# Mutational analysis of a minibinder against a cytochrome c domain-containing protein

The target was a cytochrome c domain-containing protein.

Target sequence: MKTVIILLSALFLTACFDSGDAQAKEENRTKLGKATFDKNCVSCHGKDARGTSTDWKRLLPNGKYPAPPLNGTAHAWHHSPKLLLNTINNGGVKLGGWMPAFKDKLTDKEKQATLDYLHSLWPKDIQQKYDARFK

Starting binder sequence: GFFDGIDEEKYSDLSSPATQEFQRNFVPPGAREAAKDDKYWRAVFGAAAELLKDASPEEREEILREAQAYGQI

The two are predicted to dock like this:
């Protein structure tokens, strides 16, 4: 019984350390994602990804749609992680938009971290719907 | 808006003639390709195709403008 407890305690401690490491790694990705977003995305998508227009579905005077909010109040959370990542990589021009491409400006880690940061901004029910659908 | 609360299960099939015609006429090739793996855009295209069947000229213009806004991410 003590020998089994020692082995289970080692596995339990490993699991506890793995859980703590996973939380720390997620926090670090969110910090990187926020820094990446604030440097590269905020001018179009707004502070805290709130957008810069009162109505993202209305044309601006220049005949273009505003960059939408990415905080869960528009449509980004409906799209797969693959499509969101491809949009960061390739931009929006081939999709009929005007978002610039970031494939050559951001690392894969920074792009993924940006998506992780955006996900962290979403209301809990939106996070749950997205996770149930795609993760 | 026209696309609020879309039933993605109802509109996820790109094969219908109306949805194929909508894609040919109004959807950039890159977005058509992306929609193959994106259930939400398939639903927007399908819903737009259905709405256009009975739309007045004014409604048609509004449906197409709103659908285009969903091309921004």
């Amino acid at each position: 019984m003590k020998t089994v407890i020692i082995l289970l305690s080692a596995l339990f401690l490993t699991a506890c350390f793995d859980s703590g490491d996973a939380q720390a790694k997620e926090e670090n990705r969110t910090k990187l994602g926020k820094a990446t977003f604030d440097k590269n995305c905020v001018s179009c998508h707004g502070k805290d990804a709130r957008g810069t227009s009162t109505d993202w579905k209305r044309l601006l005077p220049n005949g273009k749609y505003p960059a939408p909010p990415l905080n869960g109040t528009a449509h980004a959370w409906h799209h797969s992680p693959k499509l969101l990542l491809n949009t960061i990589n390739n931009g929006g021009v081939k999709l009929g938009g005007w978002m610039p491409a970031f494939k050559d400006k951001l690392t894969d880690k920074e792009k993924q971290a940006t998506l992780d940061y955006l996900h962290s901004l979403w209301p809990k029910d939106i996070q749950q719907k997205y996770d149930a659908r795609f993760k | 808006g026209f696309f609020d609360g879309i039933d993605e299960e109802k509109y996820s099939d790109l094969s219908s003639p109306a949805t194929q015609e909508f894609q040919r006429n109004f959807v950039p090739p890159g977005a058509r390709e992306a929609a193959k793996d994106d259930k939400y855009w398939r639903a927007v295209f399908g819903a737009a195709a259905e709405l256009l069947k009975d739309a007045s000229p004014e409604e048609r213009e509004e449906i197409l403008r709103e659908a285009q806004a969903y091309g921004q991410i």

All structures and changes in binding described here were predicted by computation rather than measured.

## 1. E8K

The predicted affinity conferred by E8K fell far below that of the template, the best design so far and here the starting binder. Binder E8, in a loop, had formed a salt bridge with target R133, and the variant could not be placed reliably on the target. Lysine probably turned that attraction into repulsion, and the mutation was discarded.

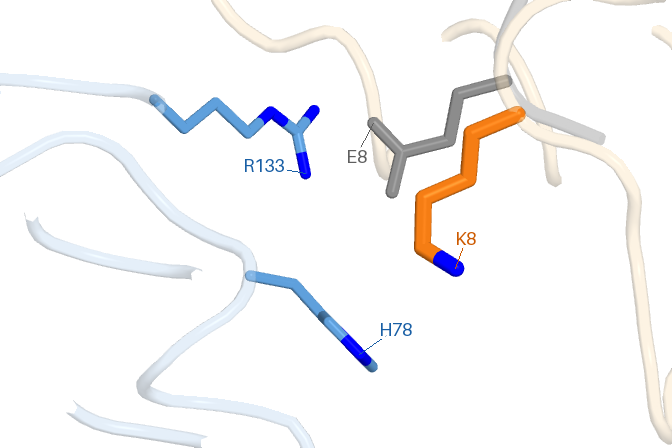
E8K is shown with target H78 and R133, with the old side chain in gray, the new one in orange and target residues in blue. Only one of the repeated predictions is pictured each time, with dashes for its possible hydrogen bonds; some don't hold up in repeat predictions, and the text doesn't count them.

## 2. G71L

For G71L, the predicted outcome was a gain of affinity, and the variant became the template. Binder position 71, in helix 4, only grazed target L95, whether as glycine or as leucine, so the contacts did not explain the gain. Leucine favors helices more than glycine does and may have steadied this one.

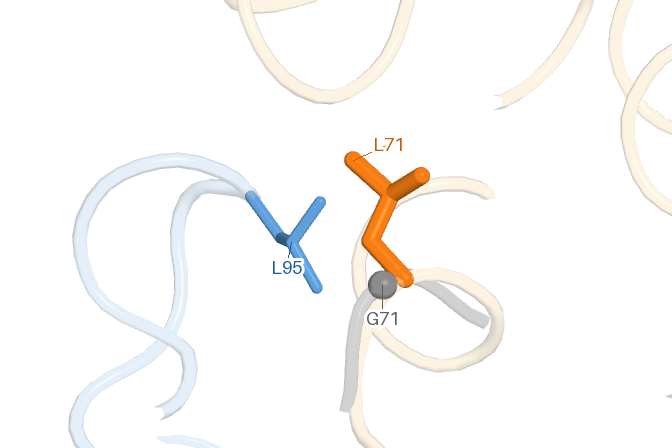
G71L is shown with target L95.

## 3. A31F

The A31F variant's predicted affinity for the target decreased sharply, and the template stood. Like the alanine before it, the phenylalanine in binder helix 2 lay against target L95, but binder W41 lost its own contact with that leucine. The larger ring probably crowded a site that the two binder residues had shared.

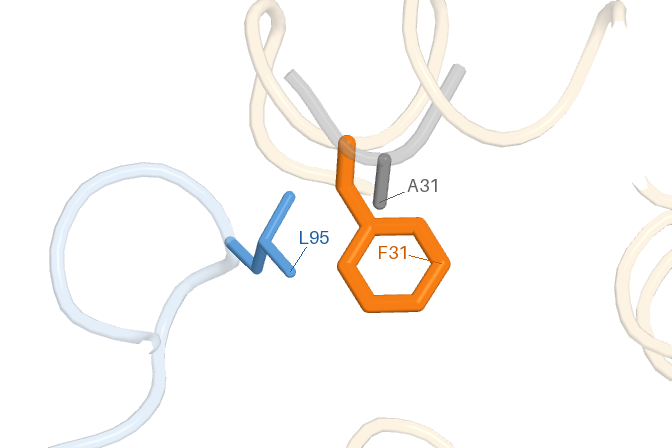
A31F is shown with target L95.

## 4. Q72T

The affinity computed for Q72T roughly equaled that of the template, which was retained. In the binder's C-terminal loop, threonine kept the backbone hydrogen bond to target H75 but gave up glutamine's packing against target Y65 and P68. A new backbone hydrogen bond between binder G30 and target K94 may have compensated.

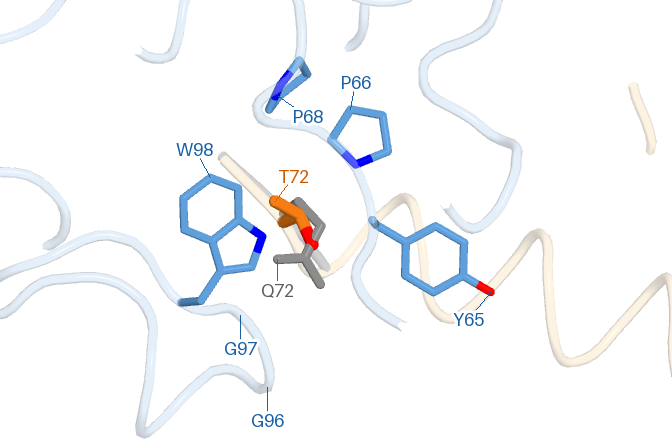
Q72T is shown with target Y65, P66, P68, G96, G97 and W98.

## 5. A31G

For A31G, the prediction was a large loss of affinity, and the mutation was dropped. Glycine removed the binder methyl group that had rested against target L95, and no dependable binding mode emerged. It may also have loosened helix 2. Together with A31F, this suggested that the site needed a side chain, but only a small one.

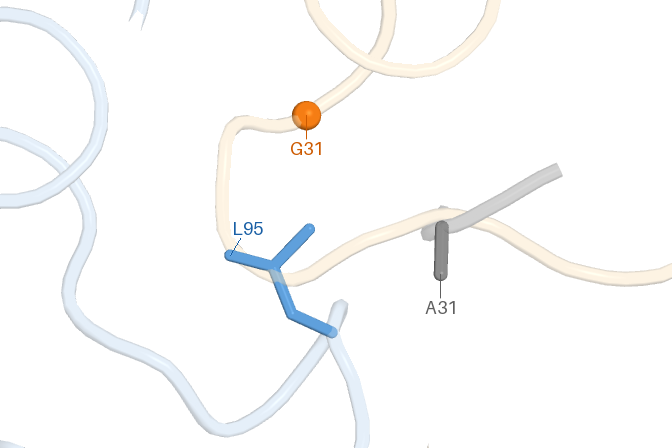
A31G is shown with target L95, with the variant laid onto the template's pose.

## 6. W41N/R65W

The W41N/R65W variant's modeled affinity decreased steeply, and neither mutation was kept. Binder W41, in helix 3, had spanned target H79, L83 and L95, while binder R65, in helix 4, had touched target L59 and made a backbone hydrogen bond with target Y65. The variant's position on the target was uncertain. Replacing the broad indole with a small amide was a plausible cause, but the two effects could not be separated.

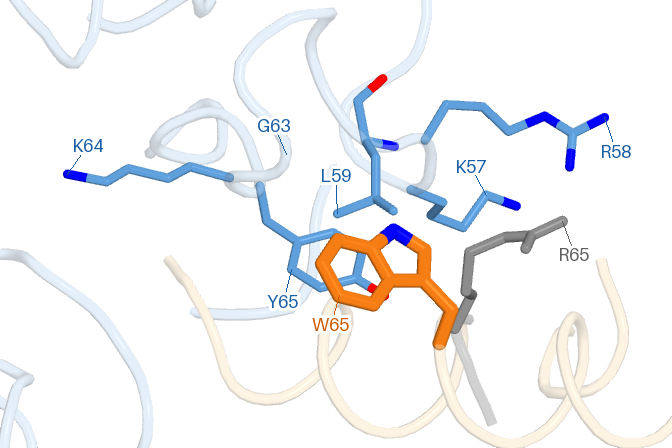
R65W is shown with target K57, R58, L59, G63, K64 and Y65, with the variant laid onto the template's pose.

## 7. D38F

The predicted affinity conferred by D38F trailed far behind that of the template, which remained in place. Binder D38, in the loop before helix 3, had hydrogen-bonded to target H79 and nestled against both H79 and L83. With phenylalanine, no convincing complex was obtained. The ring could not replace that hydrogen bond and may have been too bulky for the site.

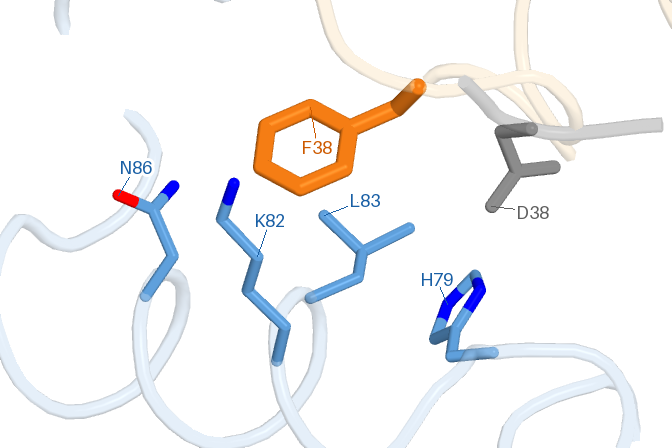
D38F is shown with target H79, K82, L83 and N86.

## 8. D38N/Q72R

For D38N/Q72R, the computed outcome was a large loss of affinity, and both mutations were discarded. The template's loop contacts, from D38 to target H79 and L83 and from Q72 to target Y65, P68 and H75, gave way to an unresolved binding mode. Both mutations made the binder more positive, which may have been unfavorable at a target surface bearing several basic residues, though neither was tested alone.

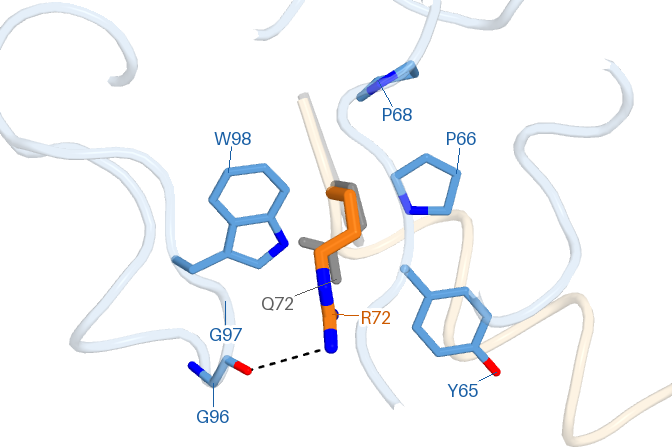
Q72R is shown with target Y65, P66, P68, G96, G97 and W98.

## 9. G30W/L64K

The G30W/L64K variant's expected affinity dropped markedly, leaving the template unchanged. Binder G30, in helix 2, had only skimmed target K94 and L95, and binder L64, in helix 4, had brushed target Y65. Such slight contacts did not explain why the variant lacked a reliable placement. Tryptophan may have found no room, or lysine may have disturbed the binder's fold.

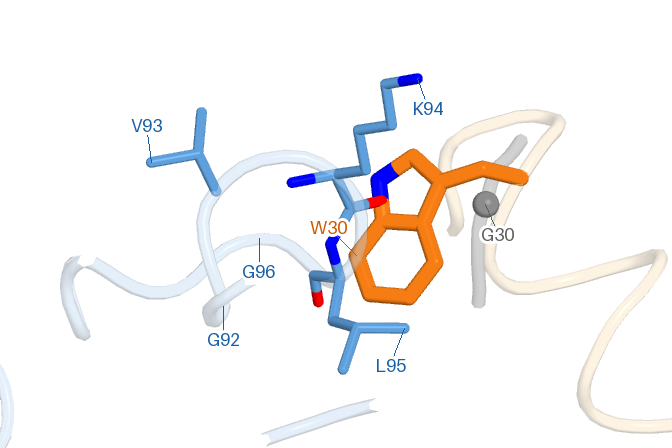
G30W is shown with target G92, V93, K94, L95 and G96, with the variant laid onto the template's pose.

## 10. Q68A

The predicted affinity conferred by Q68A exceeded that of the template, and the mutation was carried forward with G71L. Alanine in binder helix 4 preserved the contact that glutamine had made with target Y65, and binder G30 gained a backbone hydrogen bond with target K94. A nonpolar, helix-favoring residue may have suited the aromatic ring better than an amide did.

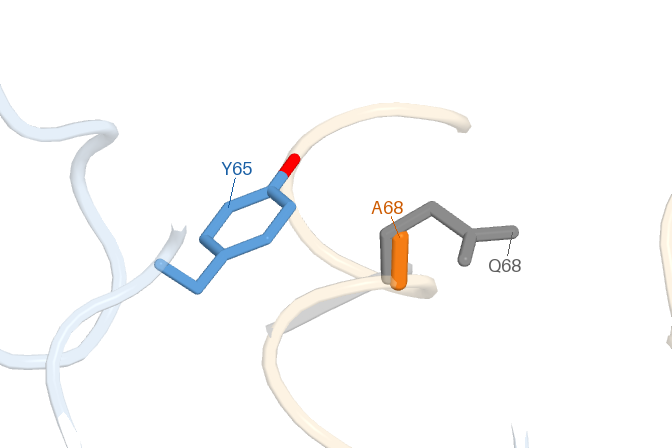
Q68A is shown with target Y65.

## 11. K39P/A68L

For K39P/A68L, the modeled outcome was a gain of affinity, and both mutations entered the template. Binder position 39, at the start of helix 3, remained marginally in touch with target R133, and leucine at binder position 68 still lay against target Y65. Binder I73 gained contact with target L84, whereas binder D4 lost its salt bridge with target K57 and binder D38 lost its packing against target H79.

Leucine may have covered more of the tyrosine ring, while proline removed a positive charge near R133 and may have stabilized the start of the helix. Neither mutation could be credited individually.

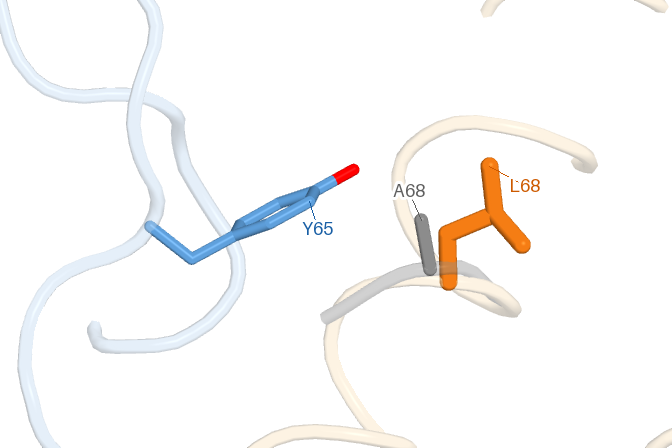
A68L is shown with target Y65.

## 12. G1N/Y40F

The G1N/Y40F variant's predicted affinity was essentially maintained, and the template was not replaced. The binder's N-terminal residue stayed at the fringe of target K57, and phenylalanine in helix 3 met target H75, H78 and H79 as tyrosine had. Binder D4 regained its salt bridge with K57, while binder I73 lost contact with target L84. The ring at position 40 thus appeared to matter more than its hydroxyl, although the two mutations could have offset each other.

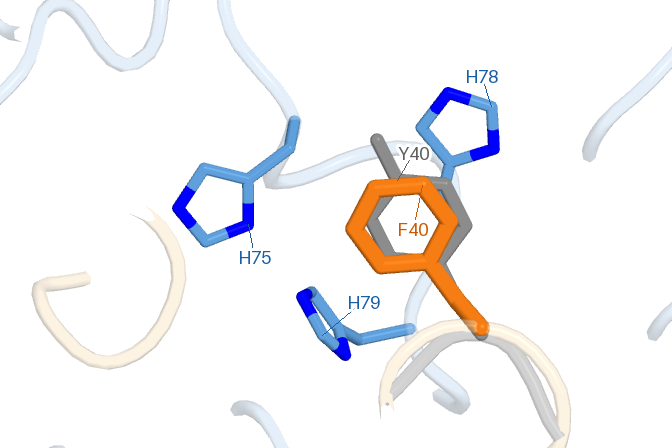
Y40F is shown with target H75, H78 and H79.

## 13. W41E

The affinity computed for W41E lay far below that of the template, and the mutation was rejected. Where the binder's tryptophan had covered target H79, L83 and L95, glutamate scarcely reached H79. Binder Y70 also lost a backbone hydrogen bond with target H75, and binder I73 lost contact with target L84. A short, charged side chain probably could not cover this largely hydrophobic patch, consistent with the result for W41N/R65W.

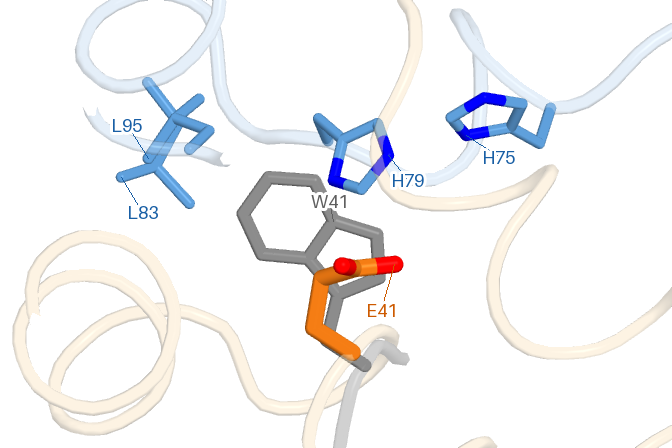
W41E is shown with target H75, H79, L83 and L95.

## 14. G1F/A34T

For G1F/A34T, a large loss of affinity was predicted, and the template was kept. Binder G1, at the N-terminus, and A34, in helix 2, had made only glancing contacts with target K57 and L95, respectively. These did not account for the variant's poorly defined placement. The branched threonine may have strained helix 2, but an effect of phenylalanine could not be excluded.

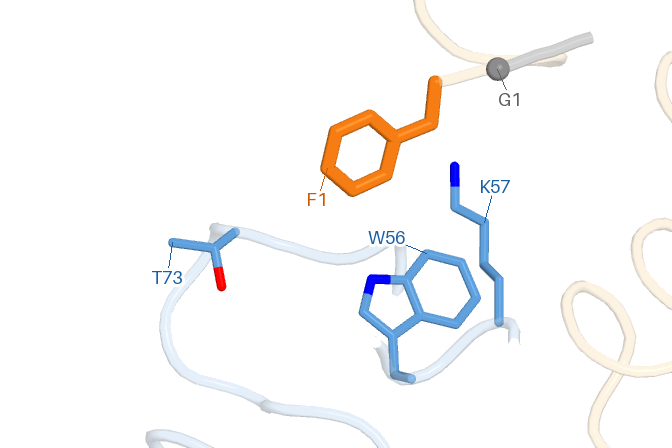
G1F is shown with target W56, K57 and T73, with the variant laid onto the template's pose.

## 15. E8D

The E8D variant's modeled affinity held about steady, and the mutation was not adopted. The shorter aspartate preserved the binder loop's salt bridge with target R133, and the one between binder D4 and target K57 reappeared. Set beside E8K, this suggested that charge mattered more than length at position 8.

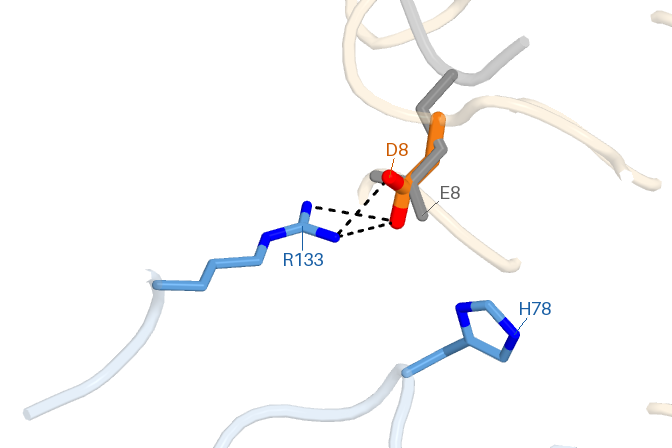
E8D is shown with target H78 and R133.

## 16. D38H/L68V

The expected affinity conferred by D38H/L68V fell well short of the template's, and both mutations were set aside. Binder D38 had hydrogen-bonded to target H79 and touched L83, and binder L68 had leaned on target Y65, but the variant yielded no trustworthy arrangement. Loss of the aspartate fitted the earlier results at position 38, although valine, a weaker helix former than leucine, may also have contributed.

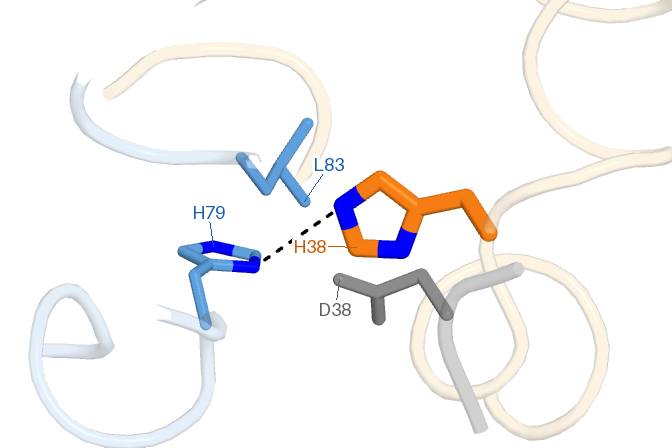
D38H is shown with target H79 and L83.

## 17. P28I/L71E

For P28I/L71E, the predicted outcome was a severe loss of affinity, and the template stood. Binder P28, in a loop, had sat against target L95 and G96, and binder L71, in helix 4, had lain at the edge of L95. How the variant would bind was left uncertain. Isoleucine may have relaxed the loop, or glutamate may have brought charge too near a hydrophobic patch.

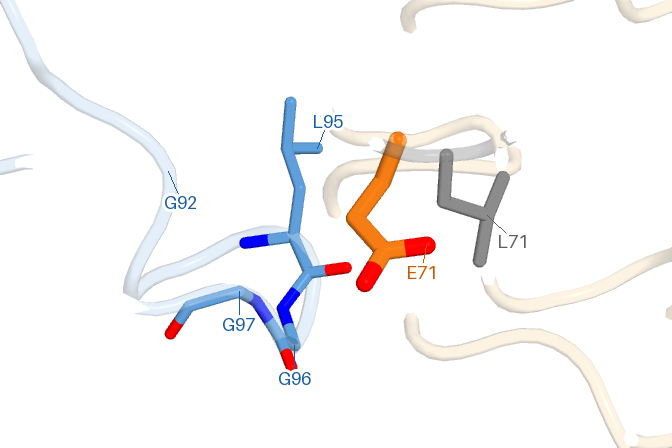
L71E is shown with target G92, L95, G96 and G97.

## The final design and the preferences of the target

The best design was the variant of section 11, carrying K39P/Q68L/G71L relative to the starting binder. Its predicted affinity was far higher than at the start, and its interface was modeled with confidence.

Final binder sequence: GFFDGIDEEKYSDLSSPATQEFQRNFVPPGAREAAKDDPYWRAVFGAAAELLKDASPEEREEILREALAYLQI

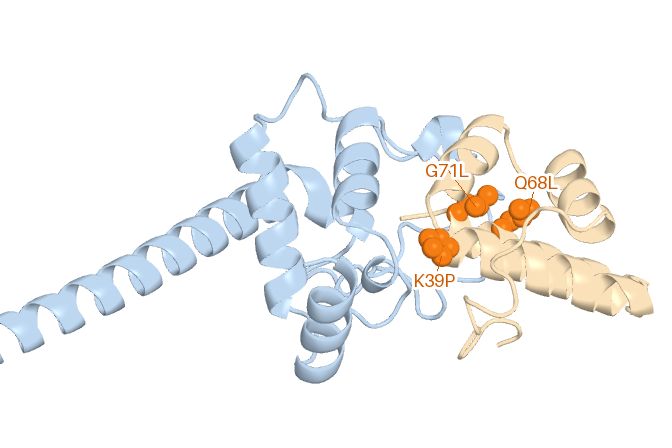
The final complex is shown with the target in pale blue, the binder in pale orange and the side chains that differ from the start as orange spheres.

The predictions favored a large hydrophobic ring at binder position 41, spanning target H79, L83 and L95, with a small alanine at position 31 sharing L95. They also favored an aromatic residue at position 40 against the target's histidines, aspartate at 38 for target H79, and either acidic residue at 8 for target R133.

In helix 4, the predictions favored a nonpolar residue at position 68 against target Y65 and leucine over glycine at 71. Leucine at 68 was assessed only together with proline at 39. Binder E66, A69 and Y70 engaged the target's W56 and K57 region, and binder I73 reached target H75, H79, L84 and T87, but these positions were never varied.

The changes to avoid, according to the predictions, were a positive charge opposite target R133, a bulky or absent side chain at binder position 31, and replacement of binder D38 or W41, particularly with a bulky ring at 38 or a short, charged residue at 41.